# Designing a nanobody against a Myxococcia acyl-CoA thioesterase

Target, acyl-CoA thioesterase from Myxococcia (possibly a single domain): MPRPHRHTIEVVPADDDIDELDHVSNLVYLRWVLEVARAHSDGRGWDHAAYRRLGAIWVVRRHEVDYLQPARRDERVRVTTWVEPWKRVSCVRCTEIVGDDGRMLARASTTWAFVDLATRRPTAIPDALQQAFVEPA

Starting nanobody, numbered sequentially along the chain: QVQLVESGGGLVQAGGSLRLSCAASGSILFLYDIGWYRQAPGKQRELVAAIFVMIGTIYADSVKGRFTLSRDNAKNTVYLQMNSLKPEDTAVYYCNVWRDRDYWGQGTQVTVSS

Here is the predicted structure of the unmutated complex.
């Protein structure tokens, strides 16, 4: 099986991301999960225009998140993502959120369904789309 | 349970403006696809503008440059600013959130007189 392509972004918690107890809100981790997913897709050539031409798009079905340790104020957080497994009309995107000292802050699994933009019904994932998210042999 | 409440529809003369609001409860708007669809009499419901998590904001070609979609995460609300309205924009406008399934508001009527 080809290895999944991995993509990493760096984020820093904003002042508005910090709650009254000086903790990064749990919802912020989900925002980072979505940001890295978009950046990954853009970086592999599957951007706004590509999905519009295809007439289909990913929609989120489910988020599962393990909150392990808090991100600190001003911490440079690395958010890494990859996609595995793939099905005919869905996939699971895995995300690891790691602090600047190497601590695992959160792990996430997001189930995405592929749907036709016009009908909103599940539609088959093109081979070319799937291959954009695996490493070359 | 996701609930969506639209407001801001009404009657306006061609060239006028309206601002639609959709307040959501039971869902955090930035986590999911959210937007506006419309249905004119005898026509199918069509996308007007939406924020898709994967690709950002999409506008129907017929409204580009005239309509602006925005959201206020603190109020869990999306807005559709509709400028330079035309009689063909007359429709019931529905707010939509896609999660495990589609959730729709009750709709708000927009009528543009010539």
């Amino acid at each position: 099986m080809p290895r999944p392509h991995r993509h990493t972004i760096e984020v820093v918690p904003a002042d508005d991301d910090i709650d009254e107890l000086d903790h990064v809100s749990n919802l912020v981790y989900l925002r980072w999960v979505l940001e890295v997913a978009r950046a990954h897709s853009d970086g592999r050539g599957w951007d706004h225009a590509a999905y519009r031409r295809l007439g289909a798009i990913w929609v989120v079905r489910r988020h599962e998140v393990d909150y392990l340790q808090p991100a600190r104020r001003d911490e440079r957080v690395r958010v890494t993502t990859w996609v595995e497994p793939w099905k005919r009309v869905s996939c699971v995107r895995c995300t690891e959120i790691v602090g600047d000292d190497g601590r695992m802050l959160a792990r996430a699994s997001t189930t995405w369904a592929f749907v036709d933009l016009a009908t909103r019904r599940p539609t088959a994932i093109p081979d070319a789309l799937q291959q954009a998210f695996v490493e070359p042999a | 349970q996701v609930q969506l409440v639209e407001s801001g529809g009404g009657l306006v003369q061609a060239g006028g403006s309206l601002r639609l609001s959709c307040a959501a409860s039971g869902s955090i708007l930035f986590l999911y696809d959210i937007g506006w669809y419309r249905q004119a009499p005898g026509k199918q419901r069509e996308l007007v503008a939406a924020i898709f998590v994967m690709i950002g904001t999409i506008y129907a070609d017929s409204v580009k440059g005239r309509f602006t979609l925005s959201r206020d995460n603190a109020k869990n609300t999306v807005y559709l600013q509709m400028n330079s309205l035309k009689p063909e924009d007359t429709a019931v406008y529905y707010c939509n959130v896609w999660r495990d399934r589609d959730y729709w508001g009750q709709g708000t009527q927009v009528t543009v007189s010539s």

Every structure and outcome here is a computational prediction, unconfirmed by experiment.

## CDR3, CDR1 and the target's strands

Are glutamate in place of the binder's Asn96 and tyrosine in place of Arg99 an upgrade over the starting baseline?

Result: No, a sideways move is predicted, and the baseline stays. A hydrogen bond to target Arg120 becomes a salt bridge, while position 99 still only grazes the target. Adding a charge pair need not improve a design.

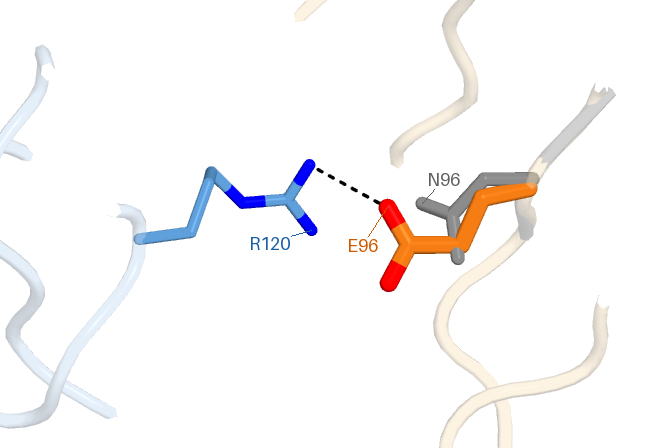
Glutamate (orange) in place of Asn96 (gray), with target Arg120 (blue). The close-ups each come from a single predicted structure, whose polar contacts are dashed; the text follows the consensus of the predictions, so the two can differ.

How does leucine in place of Asp33 compare with the baseline?

Result: It probably underperforms by far. Asp33 only brushes target Trp58 and Val59, yet the mutant cannot be placed reliably. Such light contact does not explain the loss.

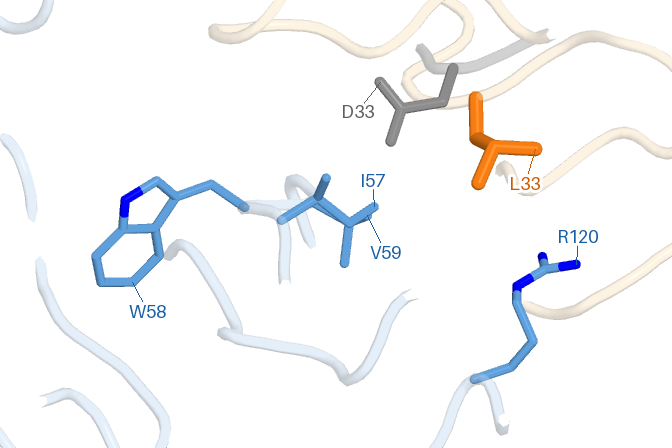
Leucine in place of Asp33, near target Trp58 and Val59.

## CDR2 and the target's helices

Would one anticipate weaker binding with glutamate in place of Met54?

Result: Yes, much weaker binding is predicted, with no dependable pose. Met54 nestles among target Ala37, Arg38, Tyr51, Trp58 and Trp112. Burying a charge in this aromatic pocket is probably costly, despite the nearby arginine.

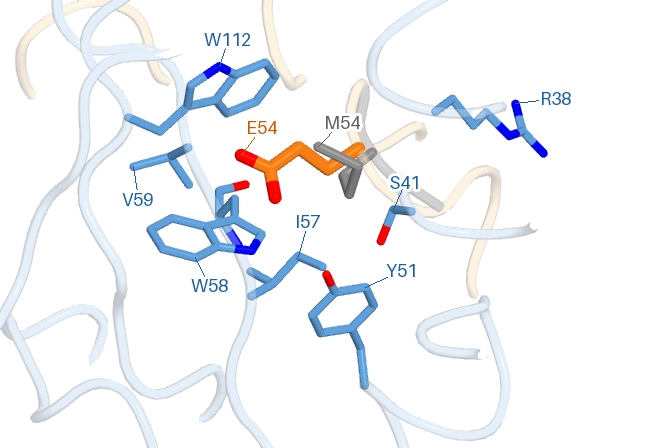
Glutamate in place of Met54, among target Arg38, Tyr51, Trp58 and Trp112.

Claim: glycine in place of Ile55 with aspartate in place of Ile58 makes a better binder. Agree or disagree?

Result: Agree, better binding is predicted, and this becomes the baseline. Gly55 gives up side-chain packing but keeps a backbone hydrogen bond to target His48. Asp58 adds a hydrogen bond to that histidine and a salt bridge to target Arg52. Charge complementarity plausibly helps, though neither replacement is tested alone.

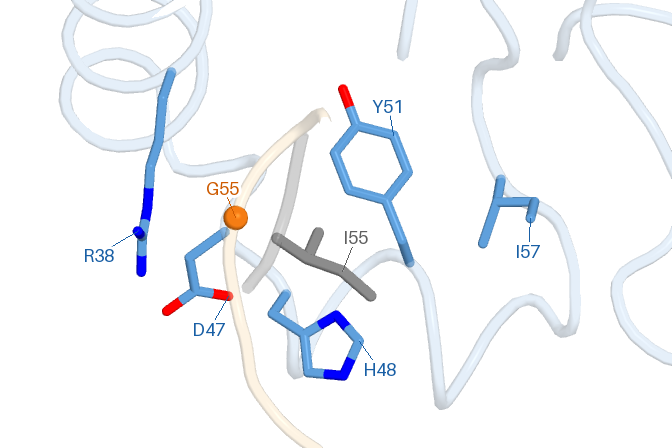
Glycine in place of Ile55, near target His48, Tyr51 and Ile57.

## Contacts across the three binder loops

Is isoleucine in place of Trp98 an upgrade?

Result: No, it is a predicted downgrade. Tryptophan's broad ring lies against target Arg120, which isoleucine hardly reaches. The binder also loses packing between Phe52 and target Leu117, and between Val53 and target Trp112.

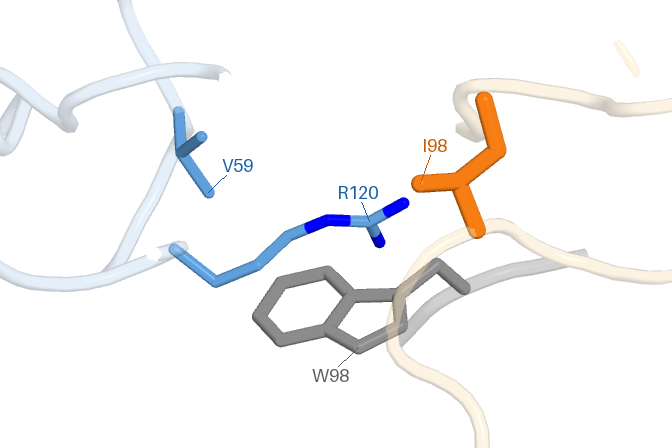
Isoleucine in place of Trp98, beside target Val59 and Arg120.

How do valine in place of Ile28 and alanine in place of Gly56 affect the binder?

Result: The mutant probably falls far below the baseline, and its position is uncertain. Ile28 rests on target Leu27, while Gly56 skims target Arg38 and His48. Shorter reach or a less accommodating backbone could be responsible.

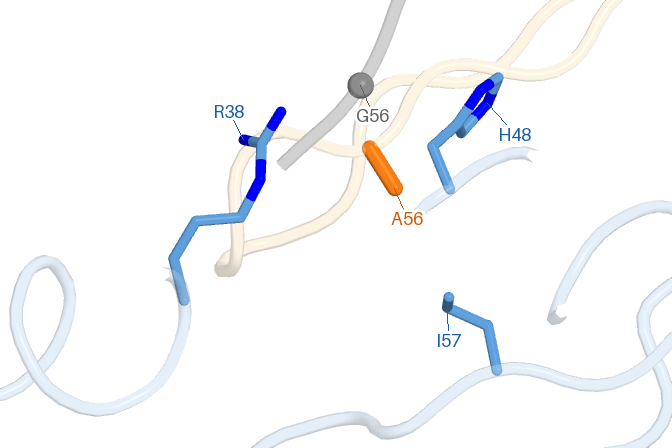
Alanine in place of Gly56, near target Arg38 and His48.

Should we expect weaker binding with leucine in place of Phe30 and glutamine in place of Leu31?

Result: Yes, far weaker binding is expected, and no convincing pose emerges. Phe30 covers target Leu27, Arg31 and Leu34, and Leu31 meets target Leu30. Shrinking one side chain and making its neighbour polar probably suits this greasy patch poorly.

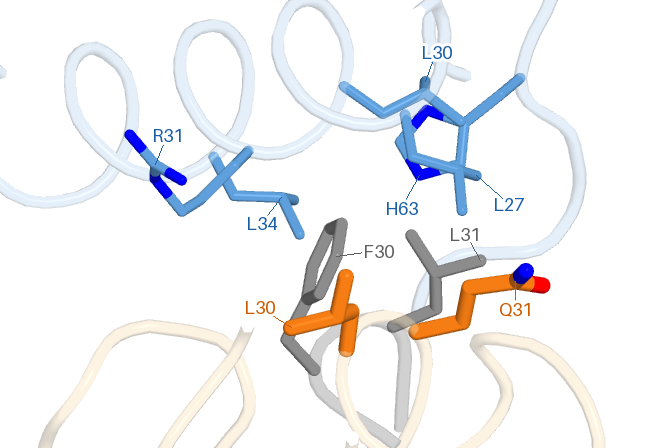
Leucine and glutamine in place of Phe30 and Leu31, facing target Leu27, Leu30 and Leu34.

Claim: tryptophan in place of Ile28 with glutamine in place of Phe52 improves binding. Agree or disagree?

Result: Disagree; predicted binding is far worse. Trp28 still meets target Leu27, but Gln52 largely abandons the ring's contacts with target His48, Ile57 and Leu117. That suggests position 52, without clearing the tryptophan.

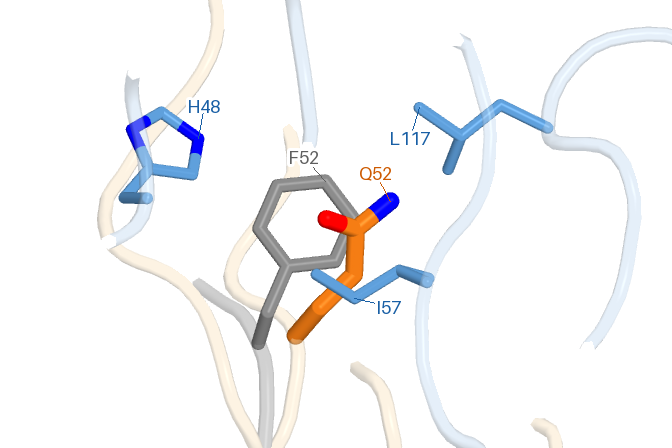
Glutamine in place of Phe52, near target His48, Ile57 and Leu117.

Are phenylalanine in place of Gly55 and tyrosine in place of Asp58 an upgrade?

Result: No, a large downgrade is predicted. Phe55 lies against target His48, Tyr51 and Ile57, but both hydrogen bonds to His48 and the salt bridge to target Arg52 disappear. Extra packing apparently cannot repay those polar interactions.

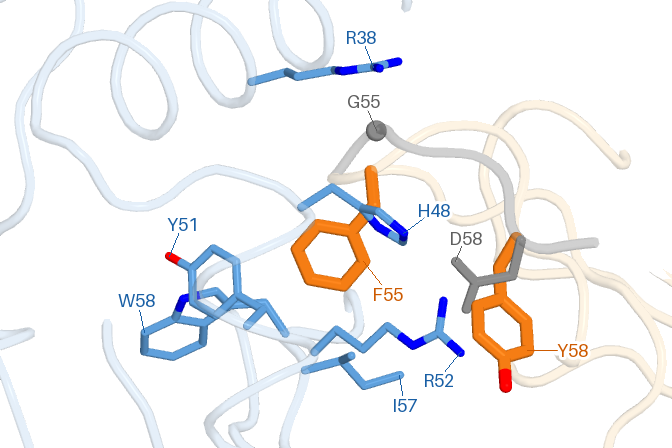
Phenylalanine and tyrosine in place of Gly55 and Asp58, beside target His48, Tyr51 and Arg52.

How does tyrosine in place of Phe52 fare against the baseline?

Result: It probably does far worse, with no trustworthy pose. The only addition is a hydroxyl, which may lack room or a hydrogen-bond partner near target Ile57 and Leu117.

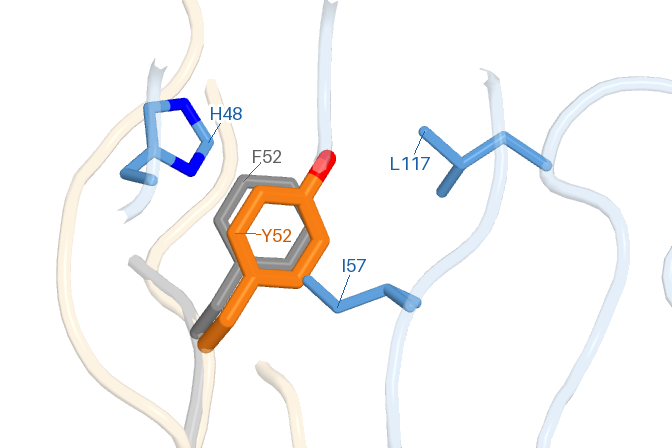
Tyrosine in place of Phe52, near target His48, Ile57 and Leu117.

Would one anticipate poorer binding with tryptophan in place of Asp58?

Result: Yes, poorer binding is anticipated. The ring touches target Arg52 but loses the salt bridge and the contacts with target His48. This single replacement suggests that aspartate's chemistry matters more here than bulk.

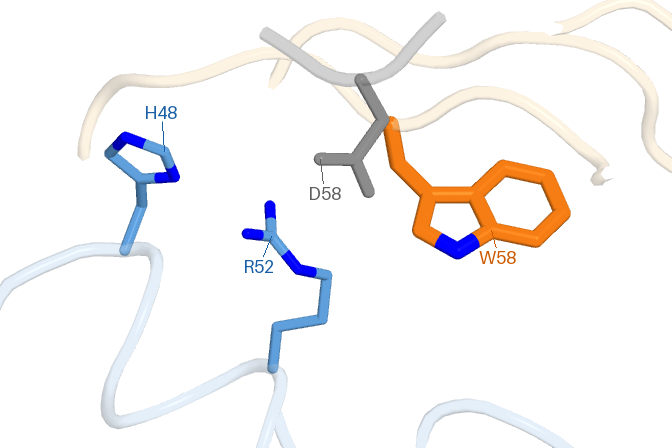
Tryptophan in place of Asp58, beside target His48 and Arg52.

Claim: histidine in place of Gly55 with glutamine in place of Asp58 beats the baseline. Agree or disagree?

Result: Disagree; modelled binding is much worse, and the pose is unresolved. Glutamine lacks the charge that pairs with target Arg52, and histidine adds bulk near target His48. Either could contribute.

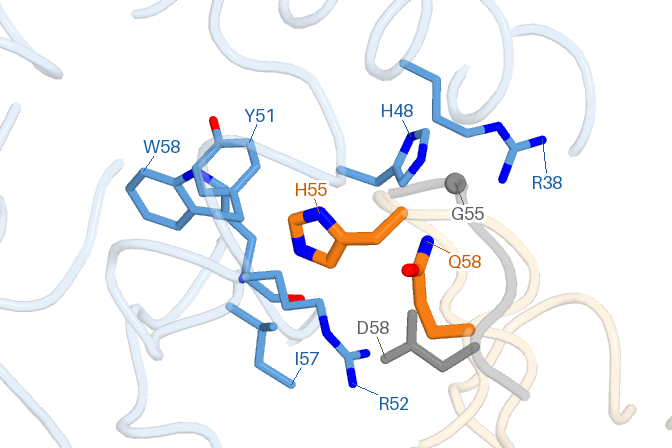
Histidine and glutamine in place of Gly55 and Asp58, near target His48 and Arg52.

Is valine in place of Phe30 an upgrade?

Result: No, it is a computed downgrade. Valine loses target Leu27 and Arg31 and scarcely reaches Leu34, so it seems too short to span this helix face.

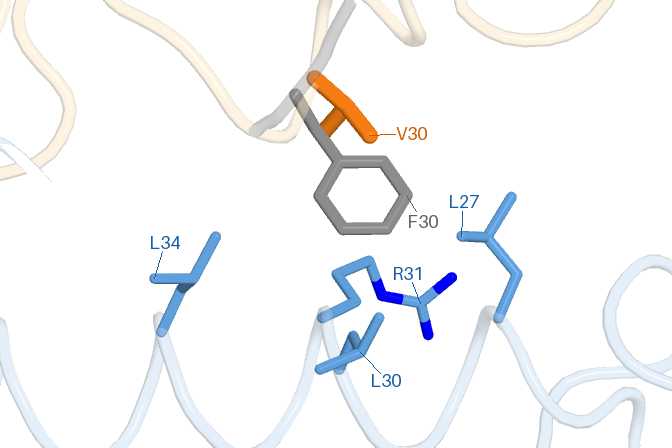
Valine in place of Phe30, facing target Leu27, Arg31 and Leu34.

How does isoleucine in place of Trp98 perform alongside leucine in place of Arg99?

Result: The pair probably outperforms the baseline and is carried forward. Ile98 makes no lasting contact, but Leu99 settles against target Val59 and Arg61, whereas Arg99 had no steady partner. Binder Asp33 gains a hydrogen bond to the target's Val60 backbone, and framework Leu47 meets target Arg120, although Asp58 leaves target His48. Since Ile98 alone hurt the same baseline, the leucine appears to supply the gain.

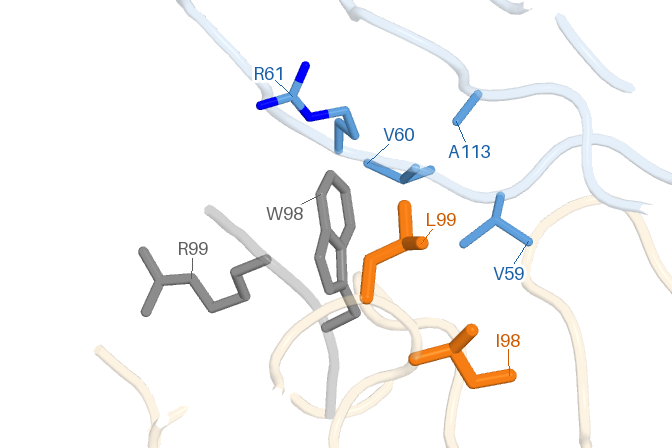
Isoleucine and leucine in place of Trp98 and Arg99, near target Val59 and Arg61.

## CDR1 and CDR2 against the nonpolar patches

Would one anticipate weaker binding with proline in place of Ile28?

Result: No, better binding is predicted, and proline joins the baseline. Both residues rest on target Leu27, so contacts do not explain the gain. Proline's restricted backbone may steady the loop.

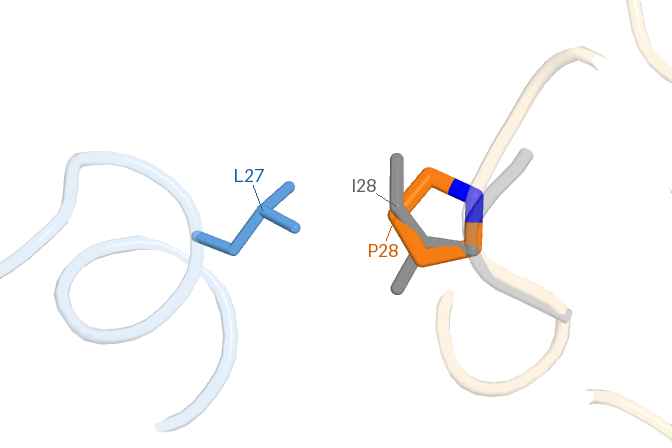
Proline in place of Ile28, beside target Leu27.

Claim: isoleucine in place of Phe52 makes a better binder. Agree or disagree?

Result: Disagree; computed binding is far worse. Phenylalanine spans target Ile57, Val59 and Leu117, whereas isoleucine merely grazes Ile57. Binder Asp33 and Leu47 lose their contacts too. Hydrophobicity alone seems insufficient without the ring's shape.

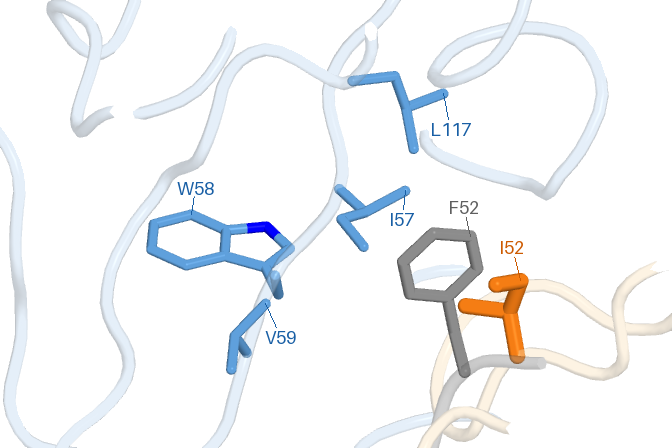
Isoleucine in place of Phe52, near target Ile57, Val59 and Leu117.

Are serine in place of Phe30 and threonine in place of Asp33 an upgrade?

Result: No, a steep downgrade is predicted. Serine surrenders most contact with target Leu30, Arg31 and Leu34, and threonine loses the hydrogen bond to target Val60. New contacts between binder Tyr37 and target Arg120 evidently fail to compensate, and each replacement's share is unknown.

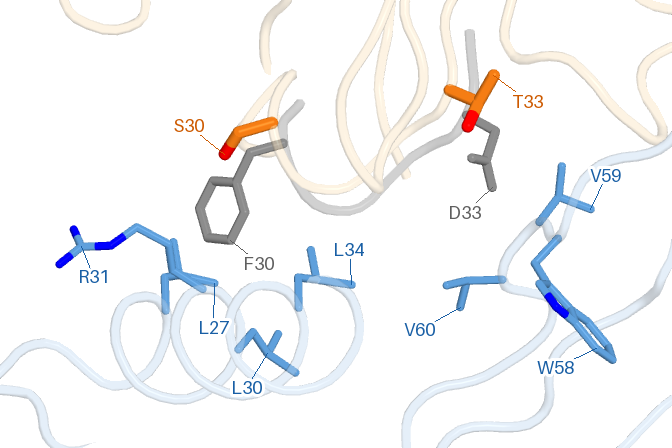
Serine and threonine in place of Phe30 and Asp33, near target Leu34, Val59 and Val60.

## The whole interface

The best design carries Pro28, Gly55, Asp58, Ile98 and Leu99. It is predicted to bind far better than the starting nanobody, with moderate confidence in the modelled interface.

Final sequence: QVQLVESGGGLVQAGGSLRLSCAASGSPLFLYDIGWYRQAPGKQRELVAAIFVMGGTDYADSVKGRFTLSRDNAKNTVYLQMNSLKPEDTAVYYCNVILDRDYWGQGTQVTVSS

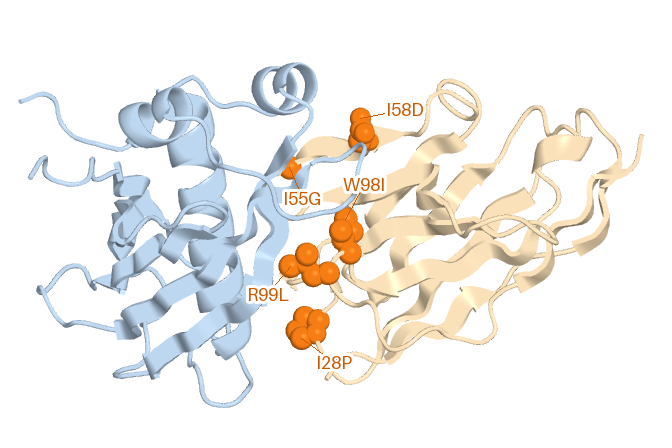
The final complex, with the target pale blue, the binder pale orange and replaced side chains as orange spheres.

The predictions favor a binder with closely fitted nonpolar side chains: Phe30 on the target's leucine-rich helix, Phe52 across target Ile57, Val59 and Leu117, and Met54 in the aromatic pocket. They also favor proline at 28, against target Leu27, and leucine at 99, against target Val59 and Arg61, tested only alongside Ile98.

Two binder aspartates supply polar anchors. Asp33 bonds to the target's Val60 backbone, and Asp58, favored together with Gly55, pairs with target Arg52.

The predictions argue against shrinking Phe30, putting a negative charge at 54, replacing either aspartate or changing Trp98 to isoleucine on its own. Phe52 looks especially demanding, since even tyrosine fares poorly there.